Engineer: The target is MazF, an mRNA interferase from Actinomycetes, with this sequence: MSRWLKPWEVWWLDFDPTAGHEQRGHRPALVVSSPFHLALTGGALVSVLPLTSRERPGWLHRVRIDIPGHRAGWAITEQIRTVSAARLTGRTPIHRLTPEQVAEVRSVLRQMIDL

The starting antibody Fv, numbered sequentially along each chain, is: VH: QVQLVQSGAEVKKPGSSVKVSCKASGGSLSNYFISWVRQAPGQGLEWMGWIVPIYGVPNYAQKFQGRVIITADESSNTAYMELNSLKSEDTAVYYCAKDGRTITPEGLSYDGRGLDIWGQGTMVTVSS VL: DIVLTQTPLSLPVSLGDQASISCRSSQSAVDIFGDTLLHWYLQKPGQSPKLLIYKVSNRFSGVPDRFSGSGSGTDFTLKISRVEAEDLGVYFCSQEGLAFRTTFGAGTKLELK

The predicted pose of the binder on its target:
Amino acid sequence: MSRWLKPWEVWWLDFDPTAGHEQRGHRPALVVSSPFHLALTGGALVSVLPLTSRERPGWLHRVRIDIPGHRAGWAITEQIRTVSAARLTGRTPIHRLTPEQVAEVRSVLRQMIDL
Amino acid sequence: QVQLVQSGAEVKKPGSSVKVSCKASGGSLSNYFISWVRQAPGQGLEWMGWIVPIYGVPNYAQKFQGRVIITADESSNTAYMELNSLKSEDTAVYYCAKDGRTITPEGLSYDGRGLDIWGQGTMVTVSS
Amino acid sequence: DIVLTQTPLSLPVSLGDQASISCRSSQSAVDIFGDTLLHWYLQKPGQSPKLLIYKVSNRFSGVPDRFSGSGSGTDFTLKISRVEAEDLGVYFCSQEGLAFRTTFGAGTKLELK
């Protein structure tokens, strides 16, 4: 069985402890690390976008992600975080974004991270 | 199958540097984690660090941080380990070894099986 | 970093004996997939180390089935059901931690009585 950590996978992640207005708790997160970033740290760090189940109509920077077998989630593109990969839970991803989903998230994320 | 061939034995004086090469044949090193491991005479194995050649990204064991430089040259399919400020305690056989894990556009593979291919070793003797 | 303690450091045997080598880790470590990255190597006299067992219990390609690995948590064992002359040498356990940083045990020399 393949054991891969891939860009654009959704994993359960333990966000605790946090500070301020950051997302907390055990919730899905979207891996946005590039292969270069994963190689740089030997998989020790991962950059993620938290997912929320709370819809915010009109918040166009929150990208809807439909995950088979799960409630819809919205990628919180303004709260990118780089965390220890040890925070990933469940031992497998729960979803991998389609090319269409990736393109949408990439488009919005570029607006957040002056690229 | 990938084979790793290392440069020949070296005799060095204290305070100098040594650079050991590790050339692969039968396959590319570019997408693998390549480790350096040393063994002093009559002693055990000591991991020094790894590199991912396609990105030139090293990770060093704490003991060697600041003295070791691990590099790679994709065009020659060769990894290098340079150890500076040599002491007599650095007398050892130095090995390169390939990890089965890969990094590709698909991501990072955790399907490694430890160090599955080893070079023949390079004896470095540090004496005055 | 992880510290691995191997026992015994020297294991005298007769050919045909069963041999058992212990490796104890200072801390339990699993990767994000739940795998324990504890491996066993054999170094025969004058040779480079060779991989025998990976991820606790998996035999590497070409390794005879008389070699078996077991364990969990911090305690791991390599067994050889019937020692042959080609099995003599030094056995090392290794464990990979975060960032695939590697630690080796001090080794166990398997030698004839």

Where does it sit?

Analyst: Across the target's N-terminal loop, Trp11, and the helix and loop from Pro35 to Ala44. All structures and binding changes here are computed, with no measurement to confirm them.

Engineer: The first variant combines heavy D111S, light F33D and light A99T. What do the original residues touch?

Analyst: Heavy Asp111 contacts target Ser2 and hydrogen-bonds to Arg3's backbone. Light Phe33 lies against Arg3, Trp4 and Trp11, while light Ala99 grazes Thr41, Gly42 and Ala44. Predicted binding is far weaker, with no reliable pose. Burying a charge against tryptophans may be costly.

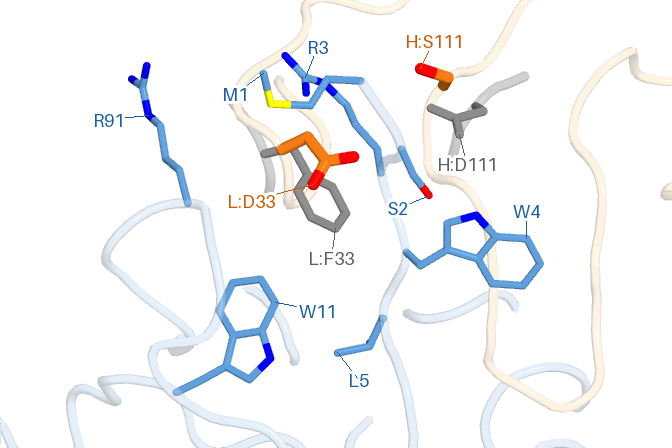
Light F33D and heavy D111S, overlaid on the earlier pose near target Arg3, Trp4 and Trp11, with old side chains gray, new ones orange and target residues blue. Here and below, any dashes link polar atoms that lie close in one sampled model; some don't hold up in repeat predictions, and the text doesn't count them.

Engineer: What about heavy Y55M, heavy P105R and light D35Y?

Analyst: Heavy Tyr55 rests on target Pro35, Phe36 and Ala39, heavy Pro105 brushes Pro35, and light Asp35 forms a salt bridge with Arg3. This scores far below the start and cannot be placed confidently. Losing both an aromatic ring and a charge pair could explain it.

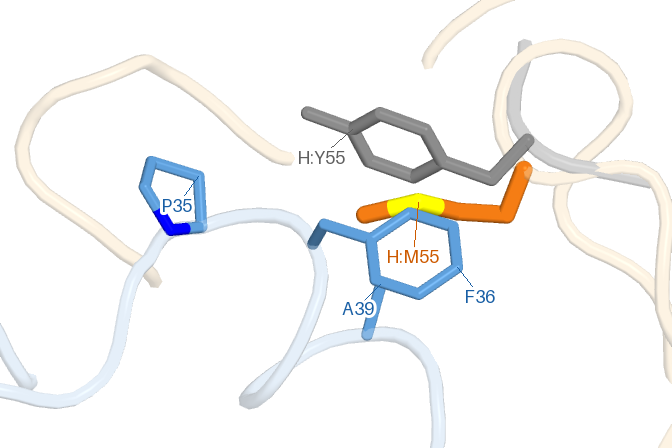
Heavy Y55M, overlaid on the earlier pose beside target Pro35, Phe36 and Ala39.

Engineer: And heavy F33G with light A99L?

Analyst: Heavy Phe33 has no steady target contact, and light Ala99 skims the Gly42 loop. The pair is predicted to be strongly deleterious, leaving the pose uncertain. Leucine may crowd that loop, or glycine may loosen the antibody's own packing.

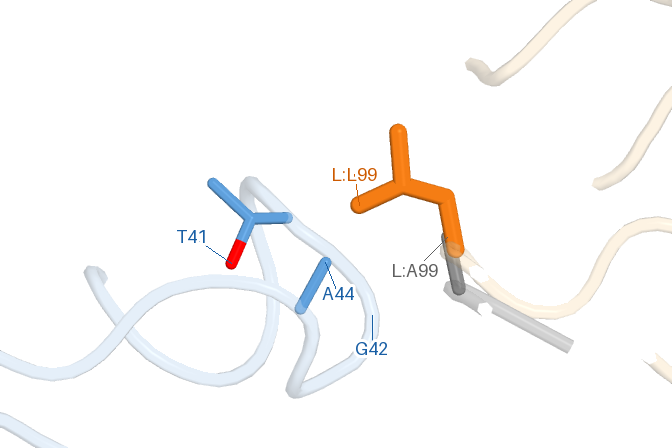
Light A99L, overlaid on the earlier pose by target Thr41, Gly42 and Ala44.

Engineer: How do heavy I103M and light L98F fare?

Analyst: Heavy Ile103 sits on target Pro35 and Ala39, light Leu98 on Ala44. The modelled interaction gets much weaker. Methionine trades Pro35 for Leu38, and phenylalanine adds Ala86. Elsewhere, heavy Leu108 stops packing against Leu38, and light Asp35 against Arg3, suggesting that the new shapes disturb their neighbours.

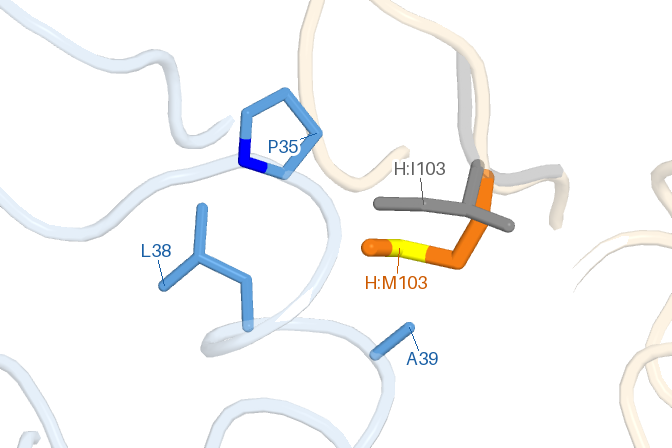
Heavy I103M with target Pro35, Leu38 and Ala39.

Engineer: Next, heavy Y55F, heavy L108F and light G34E?

Analyst: Heavy Tyr55 covers the target helix. Heavy Leu108 touches Leu38 and pairs its backbone with Leu5, and light Gly34 just reaches Arg91. This is predicted to bind far more weakly, without a dependable pose. A ring may not fit leucine's space, though no substitution is isolated.

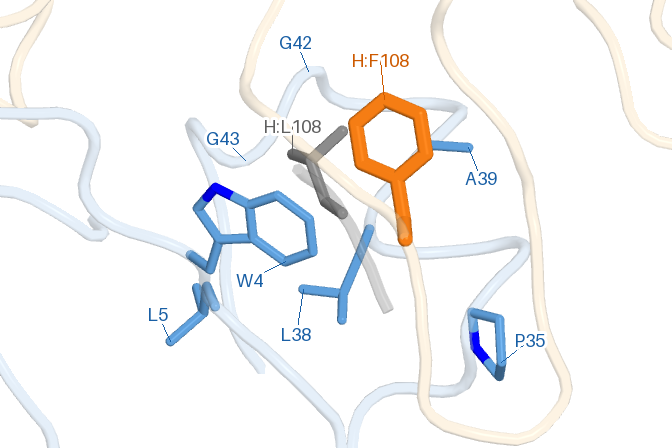
Heavy L108F among target Leu5, Leu38 and Gly42.

Engineer: What of heavy G107S and light F33I?

Analyst: Heavy Gly107 lightly touches target Trp4 through Pro7 and Leu38, while light Phe33 meets the tryptophans. Predicted binding is much weaker, and the placement is unresolved. There may be no room beyond glycine, and branched isoleucine may replace a flat ring poorly.

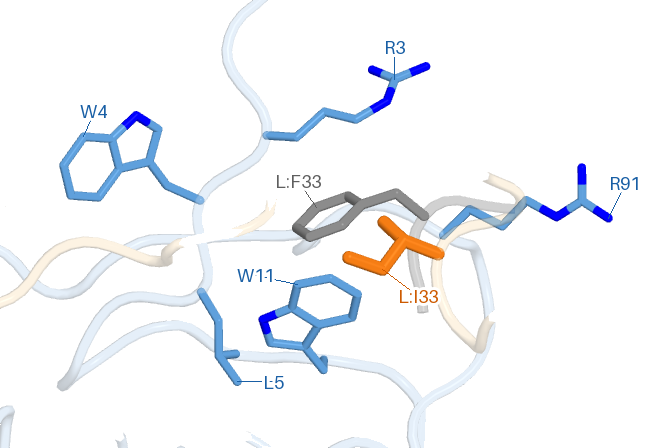
Light F33I, overlaid on the earlier pose near target Arg3, Trp4 and Trp11.

Engineer: Suppose the heavy chain takes V57S, E106M and L108S.

Analyst: Heavy Val57 contacts target Phe36 and Leu40. Glu106 lies on target Trp4 and forms salt bridges with Lys6 and Arg96, and Leu108 meets target Leu38. The variant scores far below the start, with no trustworthy pose. It gives up charge pairing and hydrophobic surface, and either could matter.

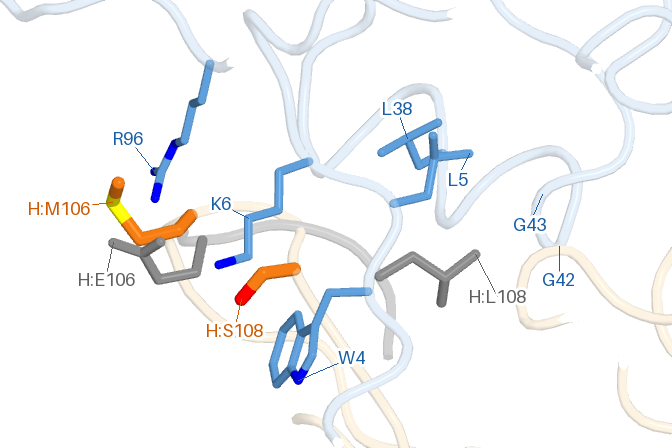
Heavy E106M and L108S, overlaid on the earlier pose near target Lys6, Leu38 and Arg96.

Engineer: And light F33S, K55R and A99V?

Analyst: Light Phe33 covers target Trp4 and Trp11, light Lys55 sits near the similarly charged Arg3, and light Ala99 borders Gly42. These are predicted to be strongly deleterious, and no clear pose emerges. Serine probably leaves the tryptophans uncovered, while arginine keeps any repulsion.

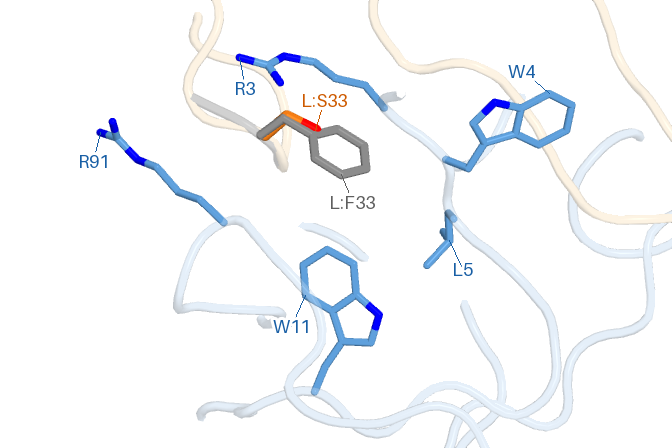
Light F33S, overlaid on the earlier pose by target Arg3, Trp4 and Trp11.

Engineer: What happens with heavy S109D and light I32F?

Analyst: Heavy Ser109 touches target Trp4, and light Ile32 nestles among Leu5, Trp11 and Ala85. The modelled interaction gets far weaker, with the arrangement in doubt. Phenylalanine may overfill that niche, or aspartate may sit badly against tryptophan.

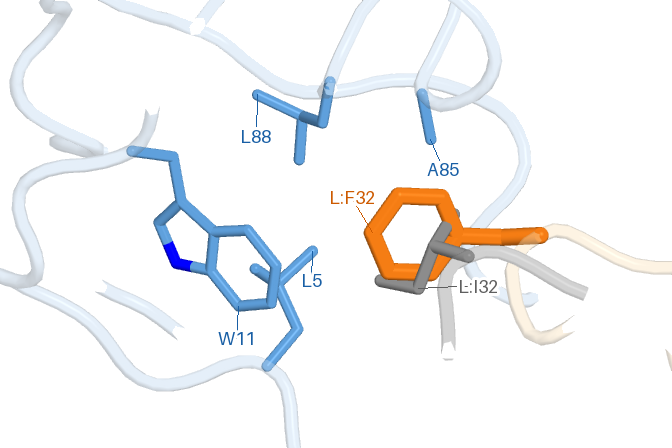
Light I32F among target Leu5, Trp11, Ala85 and Leu88.

Engineer: Heavy D111Q with light A99S?

Analyst: Heavy Asp111 holds target Ser2 and Arg3, and light Ala99 edges the Gly42 loop. This is predicted to bind much more weakly and yields no firm pose. Losing a negative charge near Arg3 is one plausible cause.

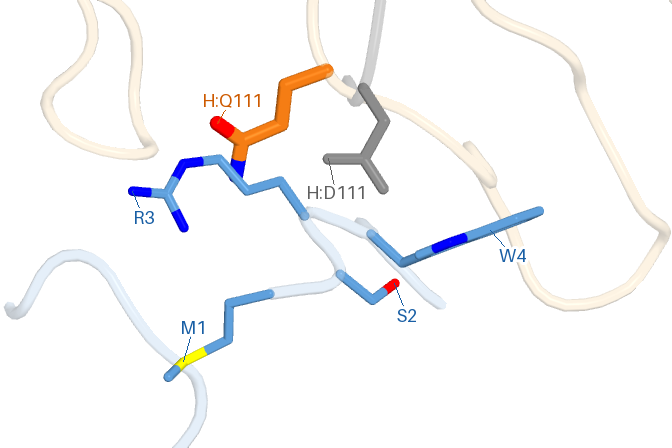
Heavy D111Q, overlaid on the earlier pose beside target Met1 through Trp4.

Engineer: How about light G34P and F100H?

Analyst: Light Gly34 grazes target Arg91, and light Phe100 lies on Gly42. The variant scores far below the start. Its pose differs, with histidine just reaching Phe36 and proline making no steady contact. Proline may distort its loop, or polar histidine may cover Gly42 poorly.

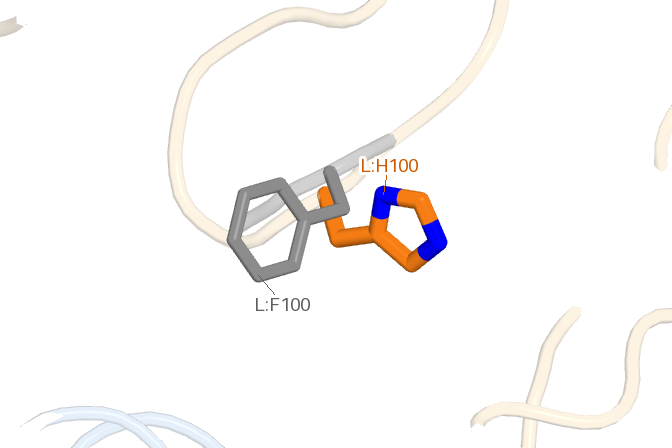
Light F100H, with the old binder overlaid on the new pose and no target residue close enough to draw.

Engineer: What about heavy S109N and Y110F?

Analyst: Heavy Ser109 touches target Trp4. Heavy Tyr110 contacts Arg3 and Leu5, pairs its backbone with Arg3, and hydrogen-bonds to Gly43's backbone. The pair is predicted to be beneficial and becomes the best design so far. Asparagine keeps Trp4, and phenylalanine keeps everything except the Gly43 bond. That hydroxyl thus seems dispensable, but the contacts don't explain the gain.

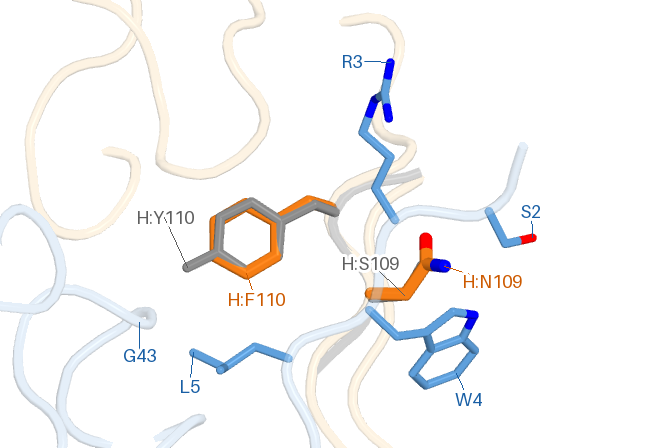
Heavy Y110F and S109N near target Arg3, Trp4, Leu5 and Gly43.

Engineer: On that background, heavy D99N, T102S and P105E?

Analyst: Heavy Asp99 has no steady target contact, Thr102 brushes target Trp4, and Pro105 brushes target Pro35. The set is predicted to be neutral and is not kept. Those contacts stay alike, perhaps because the positions are peripheral, although heavy Glu106 regains packing against Trp4, which the best design so far lacks.

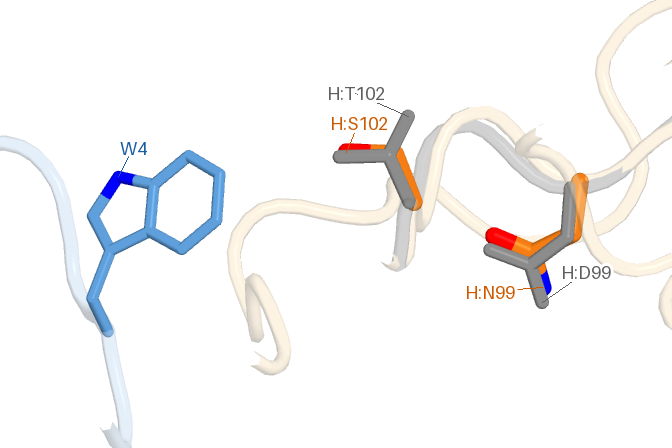
Heavy T102S and D99N with target Trp4.

Engineer: And heavy T102S and P105E with light V56A?

Analyst: The heavy residues graze target Trp4 and Pro35, while light Val56 has no steady target contact. This is predicted to bind more tightly than the best design so far, and replaces it. Ser102 leaves Trp4, Glu105 still grazes Pro35, and heavy Glu106 again packs against Trp4. The neutral variant shares that packing, so retaining heavy Asp99 or shrinking light Val56 may matter indirectly.

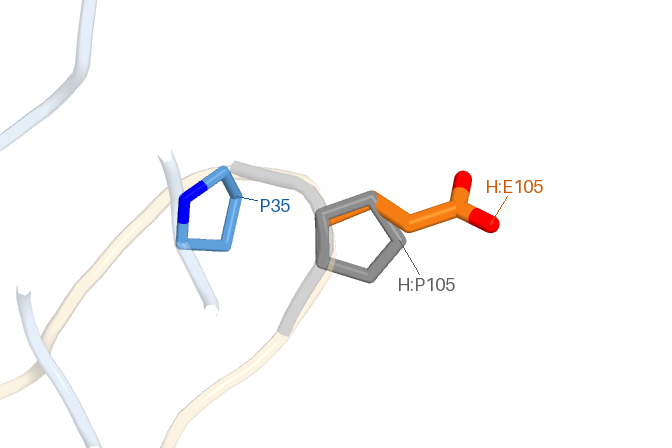
Heavy P105E beside target Pro35.

Engineer: From there, heavy Y55F, G107A and N109D?

Analyst: Heavy Tyr55 covers the target helix, Gly107 skims the target's N-terminal loop, and Asn109 touches target Trp4. Predicted binding is far weaker, with no convincing pose, so these are dropped. Crowding at 107, charge at 109 or the missing hydroxyl could each contribute.

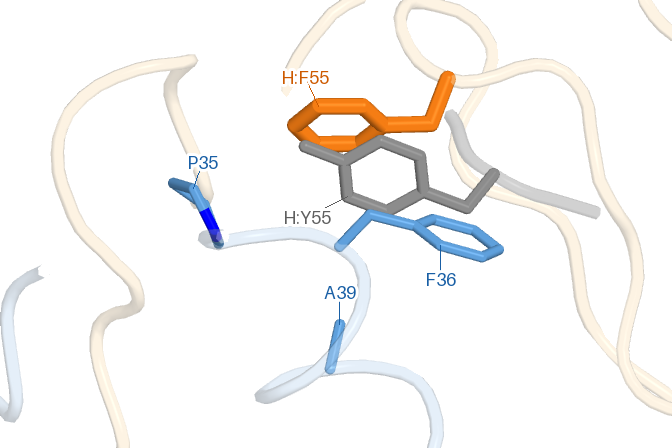
Heavy Y55F by target Pro35, Phe36 and Ala39.

Engineer: Which design comes out best overall?

Analyst: The one carrying heavy T102S, P105E, S109N and Y110F with light V56A. It scores far above the start, with a confidently predicted interface: VH: QVQLVQSGAEVKKPGSSVKVSCKASGGSLSNYFISWVRQAPGQGLEWMGWIVPIYGVPNYAQKFQGRVIITADESSNTAYMELNSLKSEDTAVYYCAKDGRSITEEGLNFDGRGLDIWGQGTMVTVSS VL: DIVLTQTPLSLPVSLGDQASISCRSSQSAVDIFGDTLLHWYLQKPGQSPKLLIYKASNRFSGVPDRFSGSGSGTDFTLKISRVEAEDLGVYFCSQEGLAFRTTFGAGTKLELK

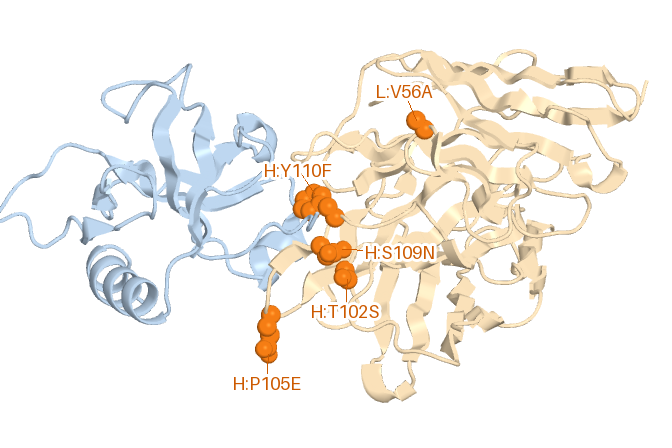
The final complex, with the target pale blue, the binder pale orange and side chains that differ from the start as orange spheres.

Engineer: So what does this target want?

Analyst: The predictions favor hydrophobic cover for its helix from heavy Tyr55, Val57, Ile103 and Leu108, and aromatic rings over Gly42 from heavy Trp50 and light Phe100. Its N-terminal loop pairs backbones with heavy Leu108 and Phe110, while light Ile32 and Phe33 cover Trp11 and its neighbours. Its positive charges suit acids: heavy Glu106 for Lys6 and Arg96, light Asp35 and heavy Asp111 near Arg3.

They also favor an uncharged polar residue at heavy 109. They argue against enlarging heavy Gly107 or light Ala99, replacing light Phe33 or Gly34, or stripping those acids. Because the substitutions come in groups, each single-position lesson remains an inference.